# Reading a minibinder's interface with a plant SANT domain

The starting design is an 89-residue helical minibinder that rests its second and third helices against a SANT domain-containing protein from flowering plants (Mesangiospermae). The target sequence may be just one domain of that protein. Nothing here has been made or measured: structures and binding outcomes alike are computed.

Target: MASSWTPRQNKLFEEALAIHDRETPDRWQNVARVVGKSVEDVKRHYEILKEDIKRIERGQIPLPNYTGS

Starting binder: SSARLERAYDRIADIVDEIDELADEHEHEHEHGGELAEREFERRKMELLASLREALIQVRKEAAAAGEDEEEVEYKLLVMVALPLHRLA

Structure prediction before any mutation:
């Protein structure tokens, strides 16, 4: 479940995204390995965060739940 | 150009720094007096989110003009702002 991400896992996720900052064939596999989640889970988490940022761009305040569920 | 896009990203970074400072100050000021501190925090939070909104729009504009891949721009923006935004939630 997407909402089962701990604060530590979120920090690892965002650090892993920063390390793998180029689109490469193995980007998501590397992120998943660092976080200890499946590739599907990390891609889903990424999509949730993308939508959160788009809400800010649209002026939708207050901030949505970071963990997405 | 690349220079304009870089400056647009620098603006995001500056706002992120201010968000982090606001979060630090809010955590430090818990004993200051709940209602006044909470109102000040919410006011500053809304100001920073408005600034961030404008900066995000500007990055997308400059990236499009520079012919940058939209998905890579989104990725970089996410890397820059996700943790700070979590602290404001």
């Amino acid at each position: 479940m997407a909402s089962s991400w701990t604060p530590r896992q979120n920090k690892l996720f965002e650090e892993a995204l920063a390390i793998h900052d180029r689109e490469t064939p193995d980007r998501w596999q590397n992120v998943a390995r660092v976080v200890g989640k499946s590739v599907e889970d990390v891609k889903r988490h990424y999509e949730i965060l993308k939508e959160d940022i788009k809400r800010i761009e649209r002026g939708q305040i207050p901030l949505p739940n970071y963990t997405g569920s | 150009s690349s220079a304009r896009l870089e400056r647009a990203y620098d603006r995001i970074a500056d706002i992120v720094d201010e968000i982090d400072e606001l979060a630090d100050e809010h955590e430090h000021e818990h004993e200051h007096g709940g209602e006044l501190a909470e109102r000040e925090f919410e006011r500053r939070k809304m100001e920073l989110l408005a600034s961030l909104r404008e900066a995000l729009i500007q990055v997308r504009k400059e990236a499009a003009a520079a012919g940058e891949d939209e998905e890579e721009v989104e990725y970089k923006l996410l890397v820059m702002v996700a943790l700070p935004l979590h602290r404001l939630a």

Binder helix 2 lies along target I53, I56, E57 and I61. Helix 3 crosses a largely nonpolar surface that includes target L17, Y46, L49 and I53, with charged residues such as E14, R27 and K50 around it.

All mutations are in the binder. Each mutant is built on the parent, the best design so far, and compared with it.

## The target's loops and the surface around L17

Binder K45, on helix 2, only grazes target L63. Would K45M help or hurt the interaction with the target?

Result: It is predicted to hurt. M45 and binder F41 settle against target Y66, but the binder shifts, and helix 3 trades some of its packing, including a contact with target A18. The new loop contact may not repay that rearrangement.

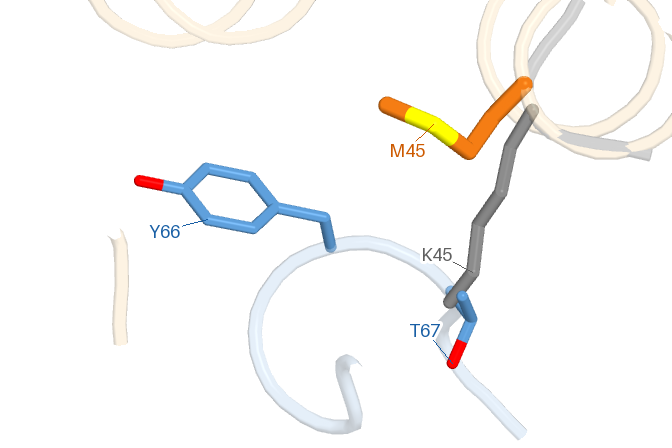
K45M near target Y66 and T67, with the old binder laid onto the new pose; close-ups show the old side chain in gray, the new in orange and target residues in blue. Only one of the repeated predictions is pictured each time, with dashes for its possible hydrogen bonds; the description keeps to bonds found in a majority of the models.

On helix 3, binder E74 leans on target K50. Its neighbor Y75 nestles among target L17, R27, W28 and Y46 and hydrogen-bonds to the backbone of L17 and H20. Would you keep E74L+Y75E or drop it?

Result: Drop it; predicted binding suffers badly. The mutant has no reliable placement on the target, so there are no new contacts to read. Replacing a well-packed ring with a charged group is a plausible cause, though E74L may contribute.

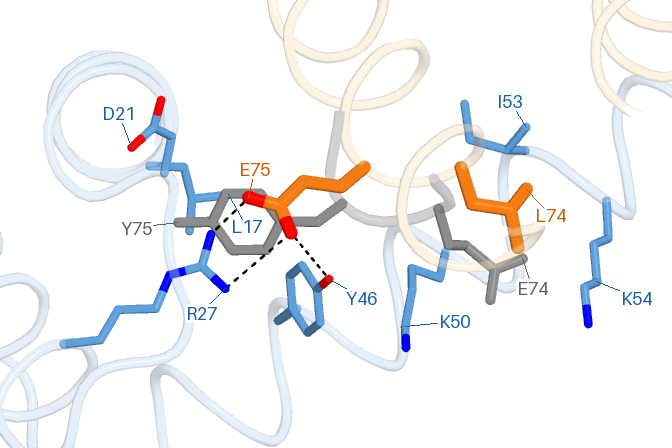
E74L+Y75E, with target L17, R27, Y46 and K50.

Binder K45 brushes target L63, while binder E72 makes a salt bridge with target R27 and presses against the like-charged E23. Rank K45L+E72R against the parent: which binds more strongly?

Result: Neither; they look equivalent in the prediction. L45 finds no lasting partner, and R72 just reaches target D21. The binder shifts, loosening Y75 but adding packing on target I53 and I56. Those gains, and less repulsion at position 72, may offset the losses.

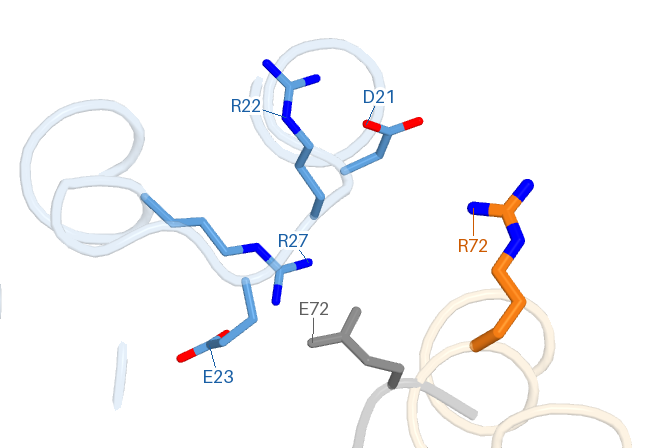
E72R beside target D21, R22, E23 and R27.

Binder E72 pairs with target R27, and binder Y75 fills the site by target L17, W28 and Y46. Could E72A+Y75R give the binder a tighter hold?

Result: No, the modelled hold is looser. A72 falls out of contact. R75 touches target Y46 and hydrogen-bonds to the backbone of D21, but leaves L17 and W28 and brings positive charge near R27. Arginine seems a poor substitute for the ring, although the pair does not isolate its effect.

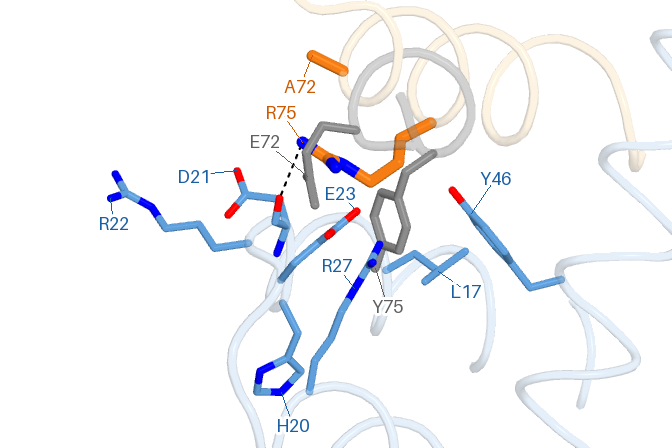
E72A+Y75R among target L17, D21, E23, R27 and Y46.

## The binder's tail and the target's charged rim

Binder M46 rests on target I61, while binder H86, late in helix 3, has no regular partner. Would M46Q+H86R help or hurt?

Result: Neither, really, by the prediction. Q46 lets go of the target, and R86 only skims target N10, H45 and L49. Either both changes matter little or their effects cancel.

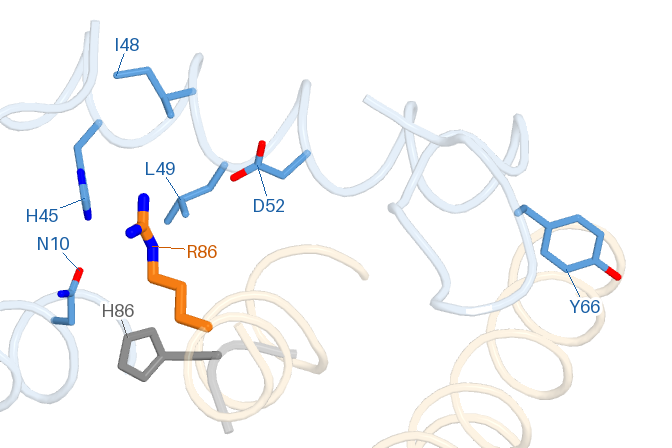
H86R near target N10, H45 and L49.

At the binder's tip, L88 makes no consistent contact and A89 lightly meets target L63. Would you keep L88E+A89I or drop it?

Result: Drop it; computed binding suffers. E88 grazes target N65, and I89 forms a backbone-to-backbone hydrogen bond with target W5. The binder moves, gaining some contacts while its V79 and V81 lose target A18 and I53. Attaching the tip may come at the expense of helix 3's fit.

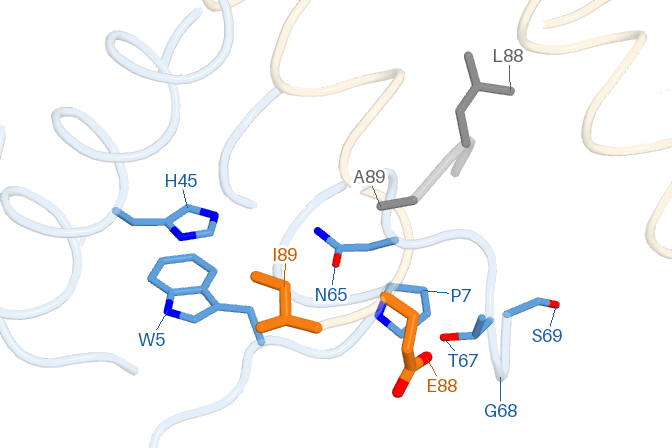
L88E+A89I near target W5 and N65, with the old binder laid onto the new pose.

Binder I57 sits at the very edge of contact with target E57, and binder E74 lies against target K50. Rank I57N+E74Q against the parent: which binds more strongly?

Result: The mutant is predicted to be stronger, and it becomes the parent. N57 hydrogen-bonds to the backbone of target E57, while Q74 stays on target K50. An amide can donate a bond that isoleucine's side chain cannot, which may explain the gain, but neither mutation is tested alone.

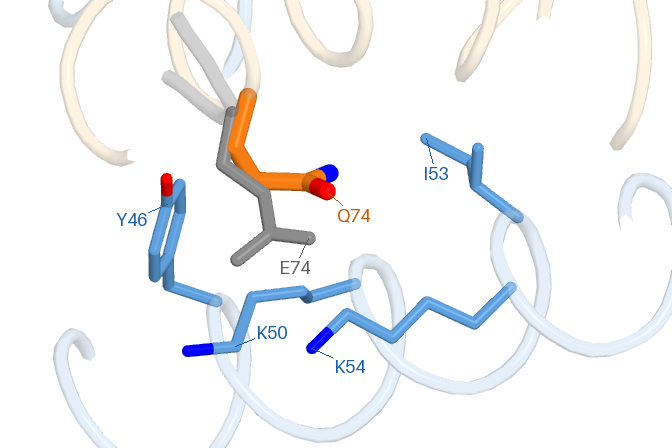
E74Q with target Y46, K50, I53 and K54.

In this parent, binder H86 has only glancing contact with target N10 and L49. Could H86R alone tighten the hold?

Result: No, the expected hold stays similar. R86 hydrogen-bonds to target N10, lies against Y66 and forms a salt bridge with E14. The cost of ordering a flexible side chain and stripping away its water may absorb the benefit. The parent keeps its histidine.

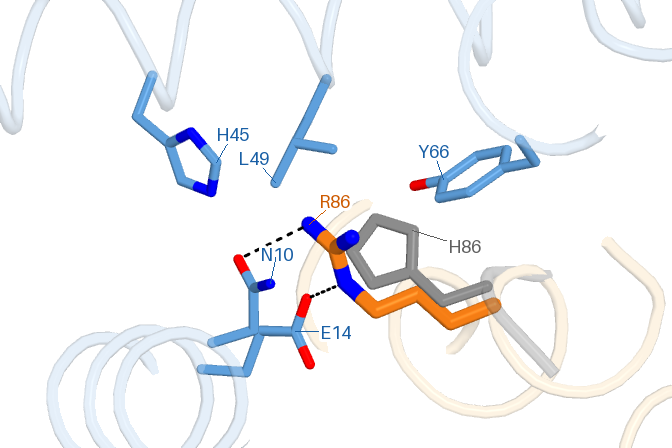
H86R with target N10, E14 and Y66.

## Around target I53 and E57

Binder L56, on helix 2, fits against target I53, I56 and E57. Would L56H help or hurt the interaction?

Result: It hurts predicted binding. H56 hydrogen-bonds to target E57 but loses both isoleucines. Binder N57 also loses its hydrogen bond, and binder L49 leaves target I61. A polar ring is probably a poor match for this greasy patch.

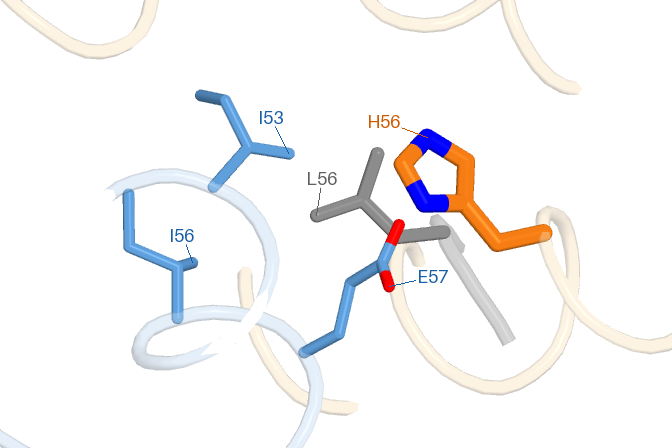
L56H beside target I53, I56 and E57.

Binder L77, on helix 3, scarcely reaches target I53. Would you keep L77Y or drop it?

Result: Either way; modelled binding hardly shifts, and the parent stays. Y77 hydrogen-bonds to target E57, while binder R60 stops packing against that glutamate. This looks more like an exchange of contacts than an addition.

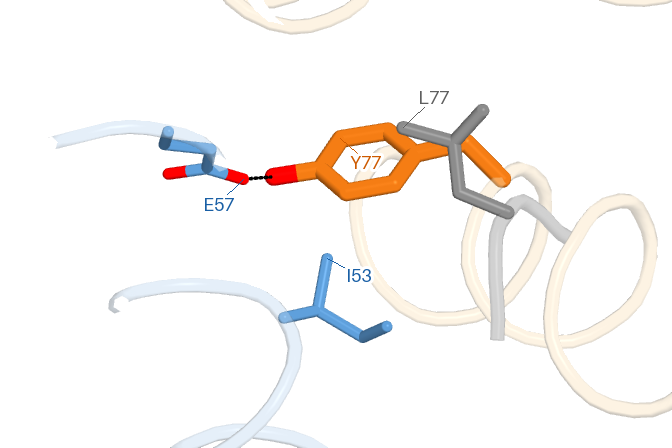
L77Y near target I53 and E57.

## Along the two binding helices

Binder E42, on helix 2, has no sustained contact with the target. Rank E42P against the parent: which binds more strongly?

Result: Neither; their predicted binding is about equal. P42 also stays clear of the target, which probably explains the indifference. Proline tends to disrupt helices, so this is no assurance that the fold is equally stable.

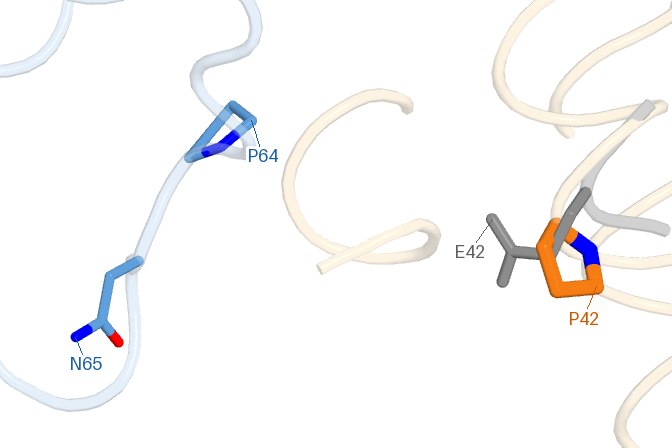
E42P, with target P64 and N65.

Binder L83, on helix 3, lies against target K11 and E14. Could L83R give a tighter hold?

Result: Yes, the computed hold is tighter, and L83R joins the parent. R83 rests against target E14, and binder Y75 picks up target D21. Arginine may suit these charged surroundings better than leucine, but no salt bridge appears and the contacts do not fully explain the gain.

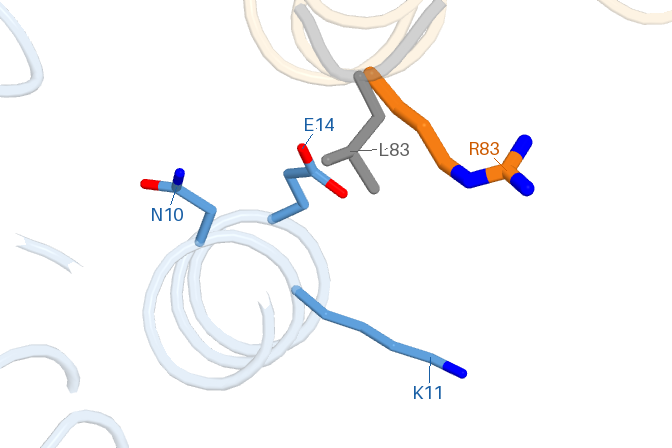
L83R near target N10, K11 and E14.

Binder L56 still spans target I53, I56 and E57. Would L56V help or hurt?

Result: It is predicted to hurt a great deal. V56 keeps only target E57, and binder N57 loses its hydrogen bond. Valine is nonpolar, but shorter than leucine and less comfortable in a helix. Together with L56H, this suggests that the position needs nonpolar bulk that reaches both target isoleucines.

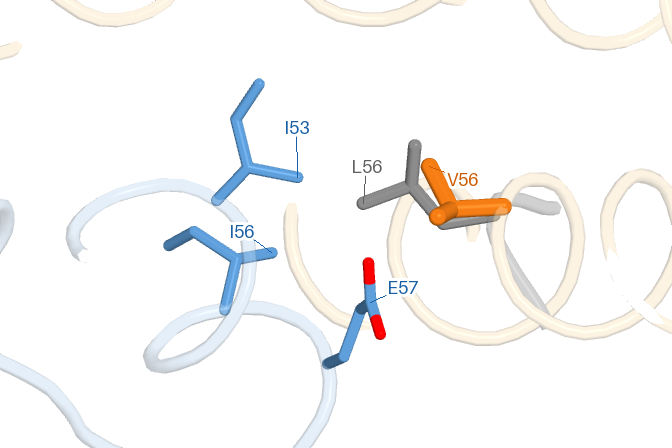
L56V beside target I53, I56 and E57.

Binder R60 forms a salt bridge with target E57, and the binder's terminal A89 skims target L63 and P64. Would you keep R60Y+A89L or drop it?

Result: Drop it; binding is expected to suffer. Y60 touches target E57 and hydrogen-bonds to it, while L89 meets target P62. A neutral hydrogen bond may not replace the charge pair, though the change at the tip could share the blame.

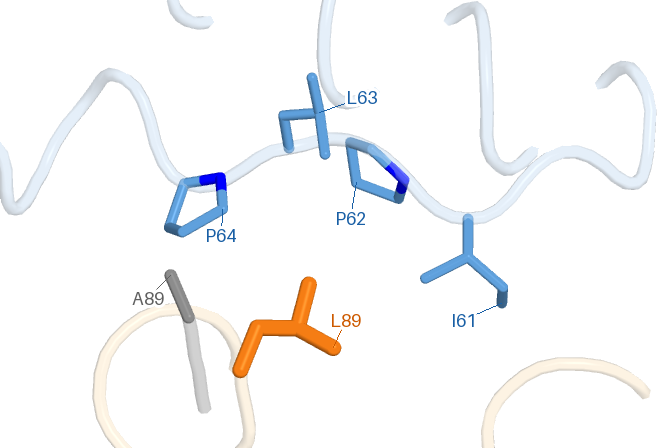
A89L by target I61, P62, L63 and P64.

Binder N57 hydrogen-bonds to the backbone of target E57, and binder Q74 leans on target K50. Rank N57L+Q74D against the parent: which binds more strongly?

Result: Neither; the prediction puts them level, so N57 and Q74 remain. L57 swaps the hydrogen bond for simple packing, while D74 forms salt bridges with target K50 and K54. A gain at one site may balance a loss at the other.

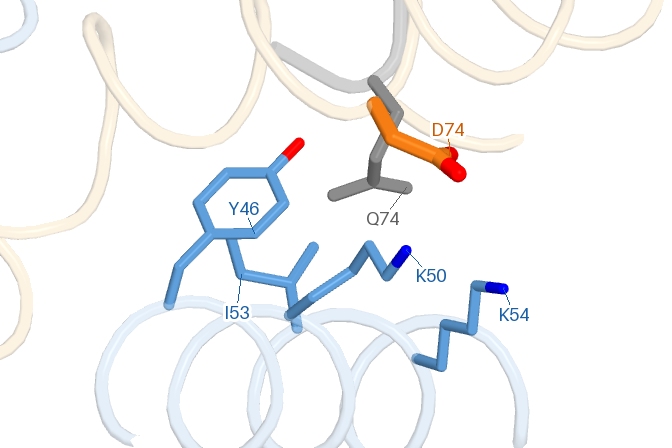
Q74D with target Y46, K50, I53 and K54.

## The target-facing side of helix 3

Binder L78 sits among target Y46, L49, K50 and I53, and binder H86 now rests on target L49. Could L78A+H86R give a tighter hold?

Result: Yes, the predicted hold is tighter, and both mutations carry forward. A78 keeps only target L49. R86 lies against target N10, Y66 and T67 and forms a salt bridge with E14, which binder A82 now touches too.

H86R alone makes little difference in an earlier parent, so the smaller residue at 78 may let the helix settle in a way that suits the arginine. That remains an inference: L78A is never tested alone, and this parent also carries L83R.

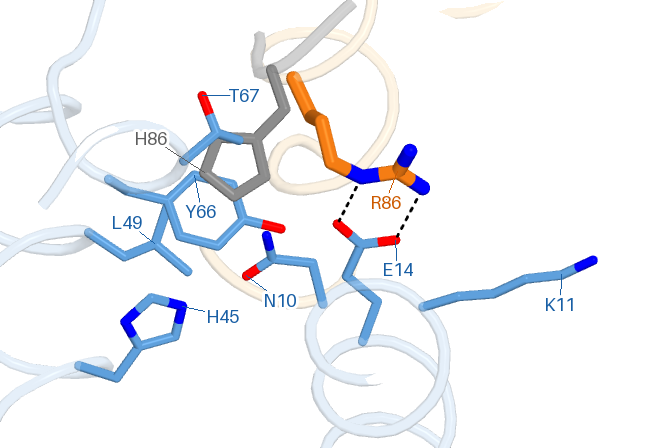
H86R among target N10, E14, L49, Y66 and T67.

Binder V79 covers target L17 and A18. Would V79M help or hurt?

Result: Neither, really; computed binding stays about the same, and the parent keeps valine. M79 covers the same residues, and binder A78 gains contact with target Y46. The patch seems to accept either nonpolar side chain.

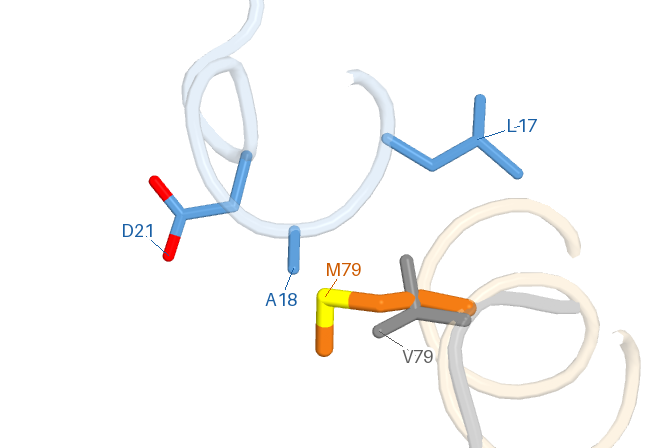
V79M near target L17, A18 and D21.

## The whole interface

The best design overall carries I57N+E74Q+L78A+L83R+H86R. Its predicted binding is far better than that of the start, and its interface is modelled with confidence.

Final binder: SSARLERAYDRIADIVDEIDELADEHEHEHEHGGELAEREFERRKMELLASLREALNQVRKEAAAAGEDEEEVQYKLAVMVARPLRRLA

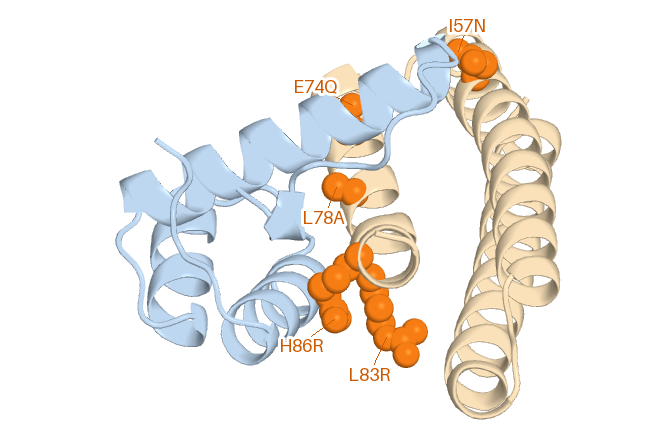
The final complex, with the target in pale blue, the binder in pale orange and side chains that differ from the start as orange spheres.

So what does this target want from a binder? On helix 2, the predictions most clearly favor leucine at 56, reaching target I53 and I56. Beside it, they favor polar partners for target E57: binder R53 and N57 for its backbone, and R60 for its charge. The evidence for 57 and 60 comes from paired mutations, and that for 53 from the modelled structure alone.

On helix 3, the favored designs keep tyrosine at 75, where it combines ring packing with hydrogen bonds to the target backbone. Nonpolar residues at binder 79, 81, 82 and 85 cover the surface from target L17 to I56, with valine or methionine acceptable at 79. The predictions also favor arginine at 83, alanine at 78 together with arginine at 86 near target E14, and glutamine at 74 together with N57.

They argue against a shorter or polar residue at binder 56 and, from paired mutations, against a charge at 75. They also give reason to be wary of extra contacts at the edges, such as those from 45 or 89, when these come with a shift of the whole binder.